Editing an antibody Fv against a Bacteroidota ester cyclase

This site posed a largely polar problem. A helix presented a histidine and an arginine, the adjoining loop offered hydrogen-bonding side chains, and a second patch combined threonines and a proline with exposed backbone. Such groups can pair with water, so a binder had to offer well-placed partners in exchange.

The target, an ester cyclase or possibly one domain of it: MIQFITGFHRAFSNISVQIHEVIGEANKVSLRKTITATHTGAFMGKAPTGKKVEMNVIEIDVLKDGRITDHWSRNDFMQVVQTL

The starting Fv: VH: EVQLQQSGPELVQPGASVKISCKTSGYTFAEGLMHWVKQSHGKSLEWIGGIFVTTDETSYKQSFKDKATLTVDKSSSTAYMELNSLTSEDSAVYYCATNLLDYWGQGTLVTVSA VL: DILLTQSPAILSVSPGERVSFSCRASQSIYEALHWFQQRINGSPRLLIEYATELASGIPSRFSGSGSGTDFTLTINSVESEDIADYYCQQNKKDPYTFGSGTKLEIK

Backbone model:
């Protein structure tokens, strides 16, 4: 996980997050967000392309004692990688 | 070992254009991003822009958008930068450098005479 | 544009001393800070990538630390070949930017 996050930040620049919805109930928070970036470094065997990418994310986090105890998400990143 | 060999120094008149070459060897040119950097007399390094070899996409610092044109010739593994409408403020050493700025050319001195 | 502020402009030290170079970013750049050495009449040479990672072929007396906005390059025992200008550079956001440099002098 740390290696993937590090690899993403090294392969993509101009990373921007737009949060569309935040829904909270009890100890759960759901987010719908878009992450945009530019492909400026090598990633998963692909040389940098300069393409702008957009990843859509829906996530649910469960909080206990101020900490995330469970995390669920869906995103379209693998489809985005195929366009590179 | 990776080497970037730039074209030689240029002495030019104001208003002229110059095209600097940067030939690569020992590096897979298809790995895909070449940067250009200006260093004025007195030490500042300034990023001009970069070109993505696989797609020919370019990115420029705003102040260089109308000054510099970046191109590549994949068959000769050579990147080029053309500077147009030269003034004395364009007198500098210009470098090409690879993706992570980990390999640099030797620099090309451009002198714009008054 | 992300401004990188280097201090001091000049460091003057004796051989064998420890020296540290400071670079401060105007906004967080995570770990996307890189250090370069440039000897007189030479091209820039990558020393440290991603704040802390020693580049290939660089002596272990060089090290880097920091993240976010505050970064440090350290030479733990300065040698005469280290006379050079030192620059920090960020690639987190276009345009890529460099600091104004710190000149290292050896007494």
């Amino acid at each position: 996980m740390i290696q993937f996050i590090t690899g993403f930040h090294r392969a993509f620049s101009n990373i921007s997050v737009q949060i569309h919805e935040v829904i909270g109930e009890a100890n759960k928070v759901s987010l719908r967000k878009t992450i945009t970036a530019t492909h400026t470094g090598a990633f998963m065997g692909k040389a940098p392309t300069g393409k702008k990418v957009e990843m859509n994310v829906i996530e649910i986090d469960v909080l206990k004692d101020g900490r995330i105890t469970d995390h669920w998400s869906r995103n379209d990143f693998m489809q985005v990688v195929q366009t590179l | 070992e990776v080497q970037l060999q730039q074209s030689g120094p240029e002495l030019v008149q104001p208003g002229a254009s110059v095209k600097i070459s940067c030939k690569t060897s020992g590096y897979t040119f298809a790995e895909g991003l070449m940067h250009w950097v200006k260093q004025s007399h007195g030490k500042s390094l300034e990023w001009i822009g970069g070109i993505f070899v696989t797609t020919d996409e370019t990115s420029y610092k705003q102040s260089f958008k109308d000054k510099a044109t970046l191109t590549v010739d994949k068959s000769s593994s050579t990147a080029y930068m053309e500077l147009n409408s030269l003034t004395s403020e364009d007198s500098a050493v210009y470098y090409c450098a690879t993706n992570l700025l980990d390999y640099w050319g030797q620099g090309t001195l451009v002198t714009v005479s008054a | 544009d992300i401004l990188l502020t280097q201090s001091p402009a000049i460091l003057s030290v004796s051989p064998g001393e420890r020296v540290s170079f400071s670079c401060r970013a105007s906004q967080s750049i995570y770990e996307a800070l890189h250090w370069f050495q440039q000897r007189i009449n030479g091209s820039p040479r990558l020393l440290i990538e991603y704040a802390t990672e020693l580049a290939s072929g660089i002596p272990s007396r060089f090290s880097g630390s920091g993240s976010g906005t505050d970064f440090t390059l350290t030479i733990n025992s300065v040698e005469s070949e280290d006379i050079a200008d030192y620059y920090c550079q960020q690639n987190k956001k276009d345009p890529y930017t460099f600091g104004s440099g710190t000149k290292l002098e050896i007494k």

Numbering ran sequentially along each chain, not by an antibody scheme. Every structure and reported effect came from prediction rather than measurement.

At the start, heavy-chain F52 and T55 met the target around T49. Light-chain Y30 lay against target H9, while light-chain E31, Y50 and E53 gathered around target R10, and light-chain K92 and D94 engaged target N14.

Light-chain A32L was predicted to stabilize the complex. The alanine in CDR-L1 had made no consistent contact, whereas leucine rested against target H9 and R10, probably filling space beside the helix. This became the best design so far.

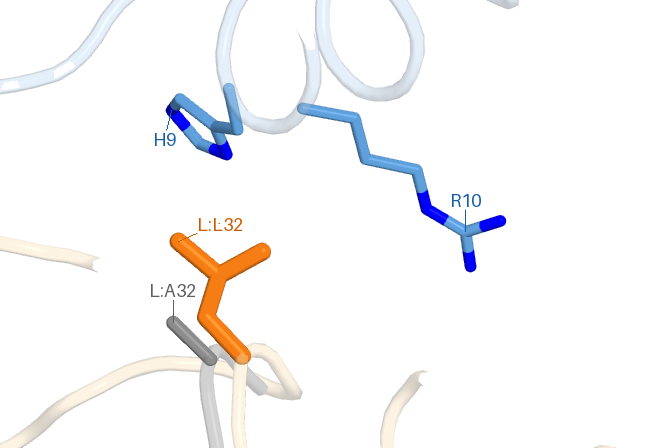
Light-chain A32L beside target H9 and R10, with the old side chain gray, the new one orange and target residues blue. These views use one predicted model apiece and draw its polar contacts as dashes; the text counts only contacts that most of the models share.

With heavy-chain F52Y + E57N and light-chain Y30R, the modelled hold on the target tightened. In CDR-H2, Y52 kept the phenylalanine's contacts with target T40, P48, T49 and G50. N57 exchanged contact with target G50 for a hydrogen bond to the target T49 backbone. Light-chain R30 stayed against target H9, and light-chain N91 gained a backbone hydrogen bond with target S13. The new bonds may have helped, but this design could not separate the edits. All three were carried forward.

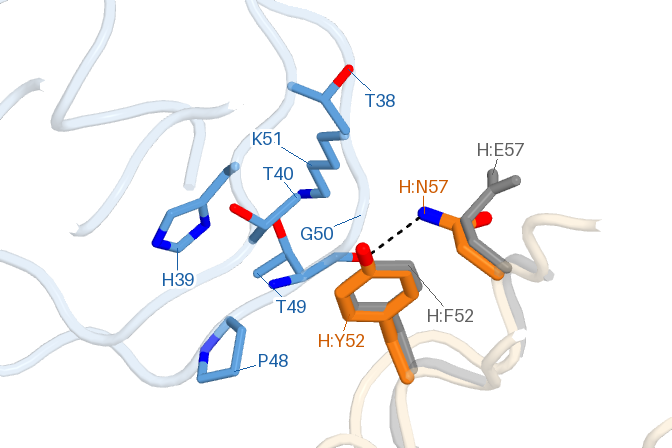
Heavy-chain F52Y + E57N near target T40, P48, T49 and G50.

Light-chain E31D + Y50M + N91H was a predicted loss for binding. D31 still formed a salt bridge with target R10, M50 still lay against that arginine, and H91 kept the bond to target S13. Light-chain Y96 gained a bond to that serine, while light-chain D94 lost its packing against target N14. These small shifts did not clearly explain the loss, and the edits were dropped.

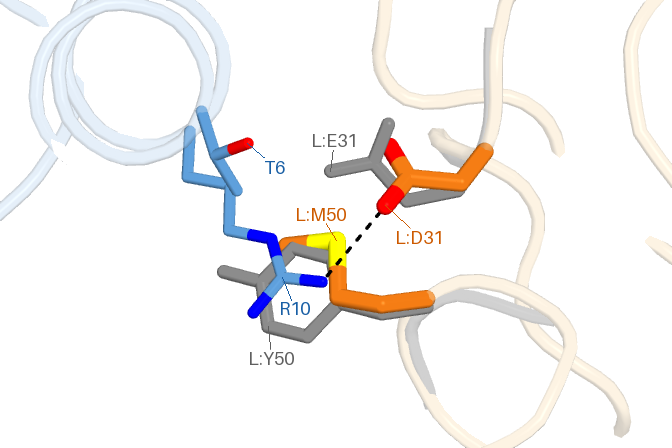
Light-chain E31D + Y50M near target T6 and R10.

The design with heavy-chain L33I was comparable in predicted binding to the best design so far. The CDR-H1 leucine had grazed target T40 and P48, and isoleucine sat more fully against the proline. Moving the branch point apparently mattered little, and leucine stayed.

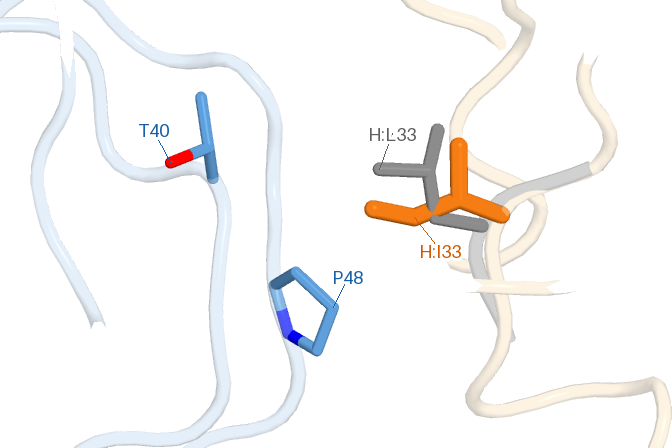
Heavy-chain L33I beside target T40 and P48.

On this prediction, light-chain D94G would make binding much weaker. The CDR-L3 aspartate had touched target N14 and shared a backbone hydrogen bond with it. The variant could not be placed reliably on the target. Glycine removes the side chain and frees the backbone, either of which might have unsettled the loop. Aspartate was retained.

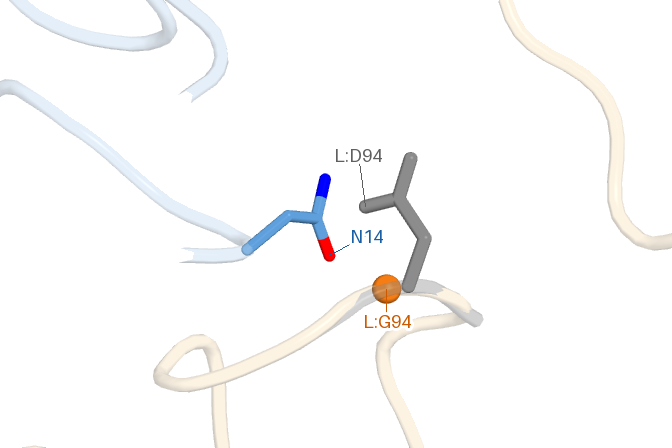
Light-chain D94G, laid onto the earlier design's pose, near target N14.

Heavy-chain T54V sharply destabilized the modelled complex and was discarded. The threonine had only brushed target P48 and T49, which hardly explained why the variant had no dependable placement. Valine is similar in shape but lacks the hydroxyl, which may have supported CDR-H2 or faced water.

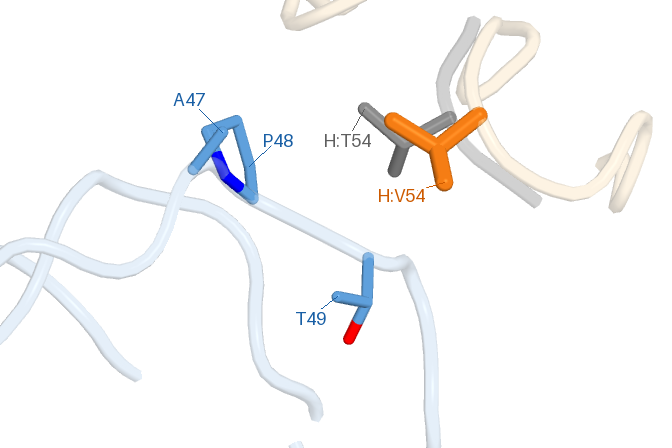
Heavy-chain T54V, laid onto the earlier design's pose, near target A47, P48 and T49.

With light-chain R30L + E31G, the predicted hold loosened greatly. R30 had leaned on target H9, and E31 had formed a salt bridge with target R10. The variant's position was uncertain. Losing the carboxylate was a plausible cause, though the leucine could also have contributed. Neither edit was kept.

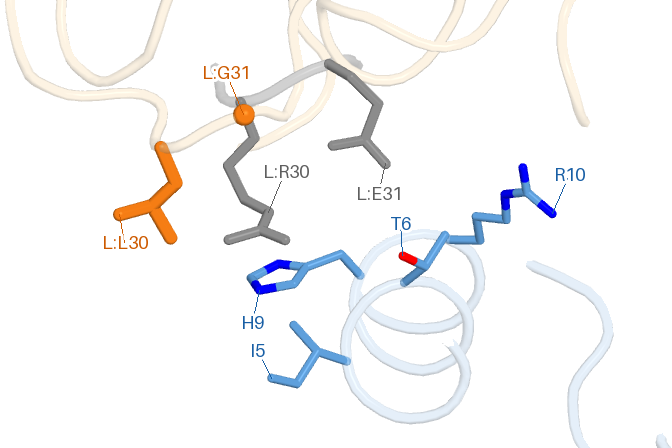
Light-chain R30L + E31G near target I5, T6, H9 and R10.

Heavy-chain E31M + N57S was a large computed loss for binding. This glutamate, in CDR-H1, had just reached target A47 and P48, while N57 had bonded to the target T49 backbone. The pair removed a charge and shortened a hydrogen-bonding side chain, and no trustworthy arrangement emerged to show which mattered. Both were set aside.

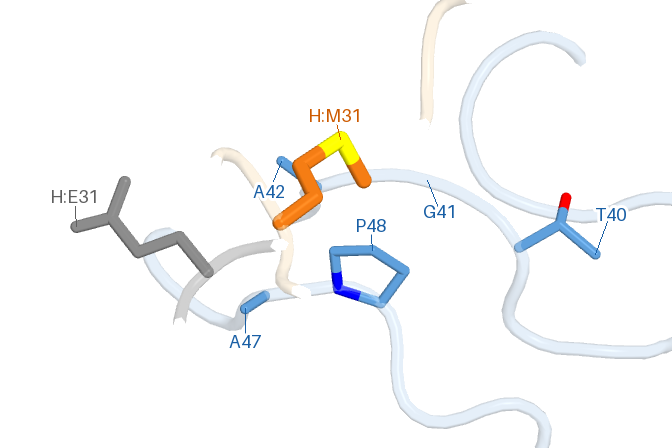
Heavy-chain E31M, laid onto the earlier design's pose, near target T40, A47 and P48.

The design with light-chain L32Y + N91R was predicted to bind more weakly than the best design so far. Y32 lay against target H9 and hydrogen-bonded to its side chain and backbone, and R91 kept the bond to target S13. However, the leucine's contact with target R10 disappeared, as did the salt bridge from light-chain E31. The extra bonds apparently did not repay those losses, and the pair was dropped.

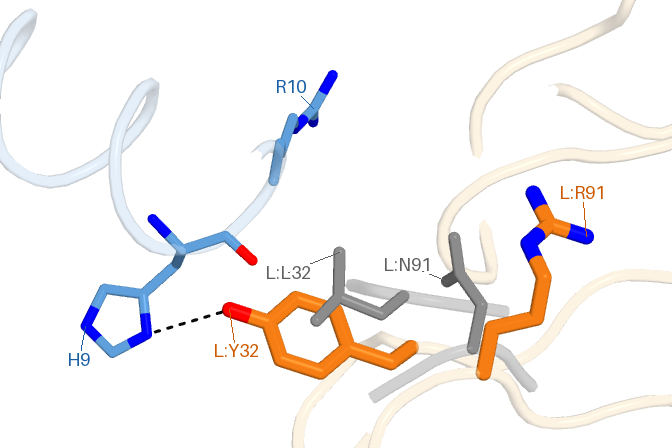
Light-chain L32Y + N91R near target H9 and R10.

On this prediction, light-chain Y50L + D94N would make binding far weaker. Y50 in CDR-L2 had flanked target R10, and D94 had engaged target N14. The variant's binding geometry was unresolved. Removing an aromatic ring beside the arginine or neutralizing the aspartate could each have been costly. Neither edit was kept.

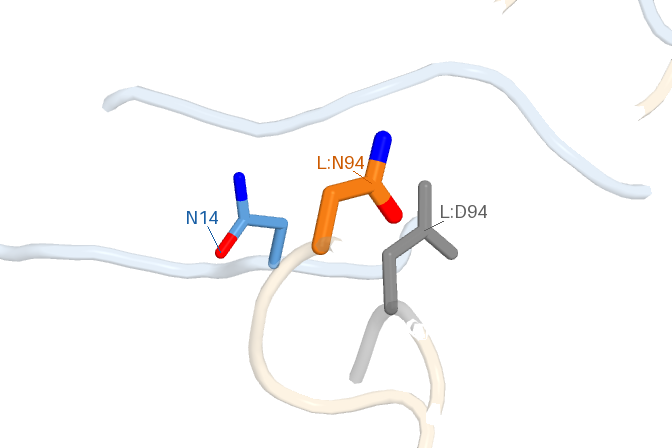
Light-chain D94N near target N14.

Light-chain L32W was predicted to destabilize the complex severely. Leucine had fitted against target H9 and R10, whereas the tryptophan variant had no credible placement. The indole was probably too bulky for that space, so leucine stayed.

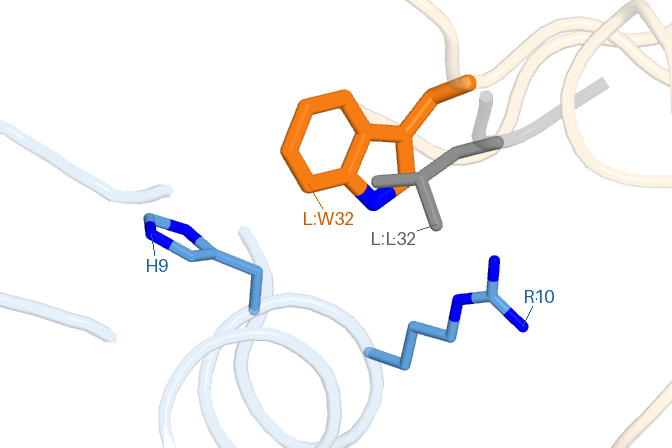
Light-chain L32W beside target H9 and R10.

With light-chain R30K + E53D, the computed hold loosened drastically. R30 had contacted target H9, and E53 had supplied a second salt bridge to target R10. The variant could not be positioned with confidence. Both edits preserved charge but shortened the side chain, suggesting that reach or shape mattered at one position or both. They were discarded.

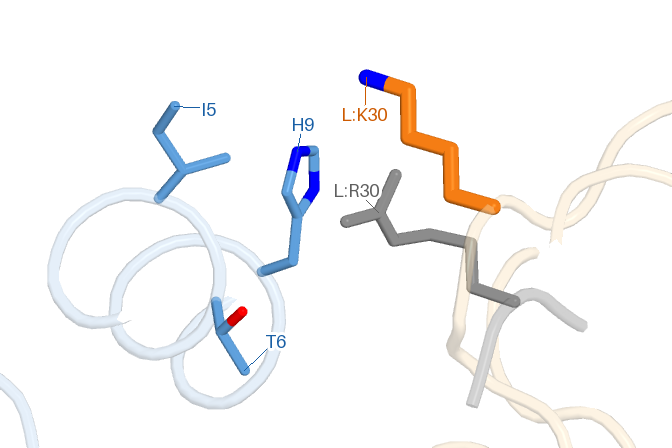
Light-chain R30K near target I5, T6 and H9.

Light-chain L32T was a predicted loss for binding and was not kept. Threonine only skimmed target H9 and gave up the leucine's contact with target R10. Together with the alanine, tyrosine and tryptophan variants, this suggested a space suited to a medium-sized nonpolar side chain.

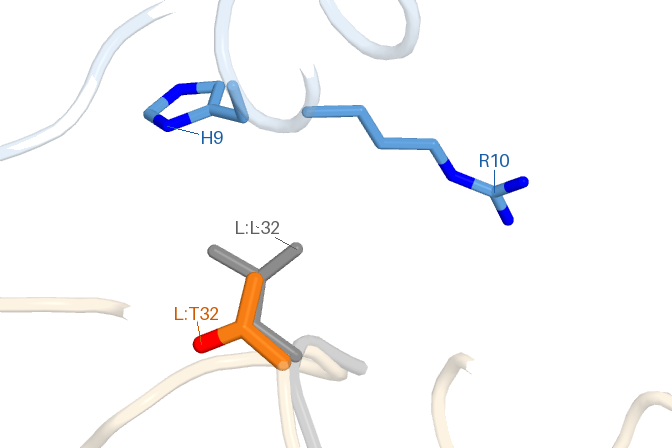
Light-chain L32T beside target H9 and R10.

The design with light-chain K93S roughly matched the best design so far in predicted binding. Lysine had made glancing contact with target N14, and serine nestled against it. The long, charged side chain seemed dispensable, but without a clear gain it stayed.

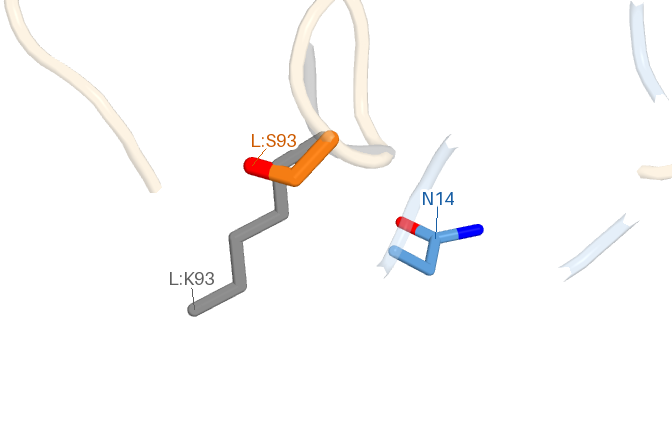
Light-chain K93S beside target N14.

On this prediction, heavy-chain N57S alone would make binding weaker. Serine lost the hydrogen bond to the target T49 backbone and only grazed target T49 and G50, probably because it was too short. The loss was milder than with heavy-chain E31M + N57S, implying that E31M had added to that one. Asparagine was retained.

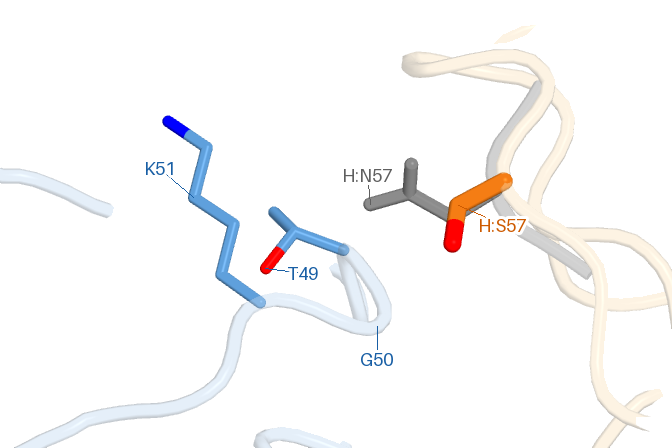
Heavy-chain N57S near target T49, G50 and K51.

Light-chain A55E + D94E stabilized the modelled complex. Position 55 in CDR-L2 had no lasting target contact before or after. E94 kept the aspartate's interactions with target N14 and added another hydrogen bond to it, while light-chain Y96 gained one to target S13. The longer acid offered the likelier explanation, but an indirect effect of E55 was not excluded. Both edits were carried forward.

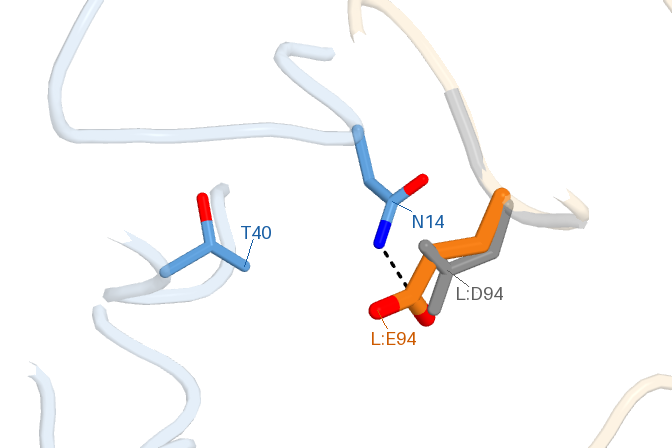
Light-chain D94E near target N14 and T40.

This last design was the best overall, carrying heavy-chain F52Y + E57N and light-chain Y30R + A32L + A55E + D94E. It was predicted to bind far better than the start, although its interface was modelled with only moderate confidence.

The final sequence: VH: EVQLQQSGPELVQPGASVKISCKTSGYTFAEGLMHWVKQSHGKSLEWIGGIYVTTDNTSYKQSFKDKATLTVDKSSSTAYMELNSLTSEDSAVYYCATNLLDYWGQGTLVTVSA VL: DILLTQSPAILSVSPGERVSFSCRASQSIRELLHWFQQRINGSPRLLIEYATELESGIPSRFSGSGSGTDFTLTINSVESEDIADYYCQQNKKEPYTFGSGTKLEIK

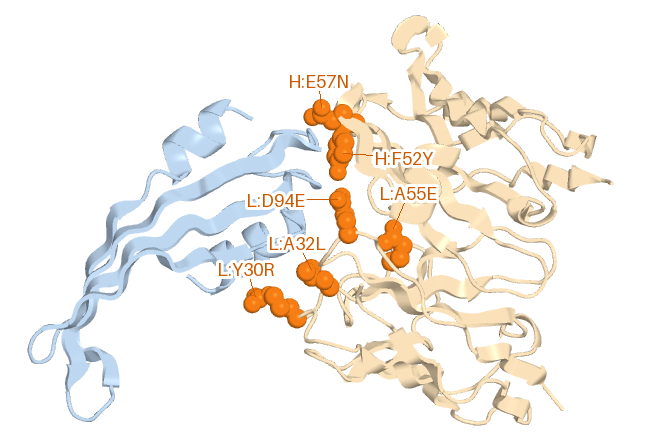
The whole final complex, with the target pale blue, the binder pale orange and side chains that differ from the start as orange spheres.

At the target helix, the predictions favored light-chain leucine 32 against target H9 and R10, with light-chain arginine 30 beside the histidine and light-chain glutamates 31 and 53 and tyrosine 50 around the arginine. At target S13 and N14, they favored hydrogen bonds from light-chain N91, Y96, the K92 backbone and an acid at 94. Around target P48 and T49, they favored an aromatic ring at heavy-chain 52, with heavy-chain T55 and N57 bonding to the target backbone. Of these, only light-chain 32 and 94 and heavy-chain 57 were edited alone, so the other preferences were less certain.

The predictions disfavored small or aromatic side chains at light-chain 32, glycine at light-chain 94, serine at heavy-chain 57 and valine at heavy-chain 54. Every design that shortened or removed an acid facing target R10 also lost predicted binding, though always alongside other edits.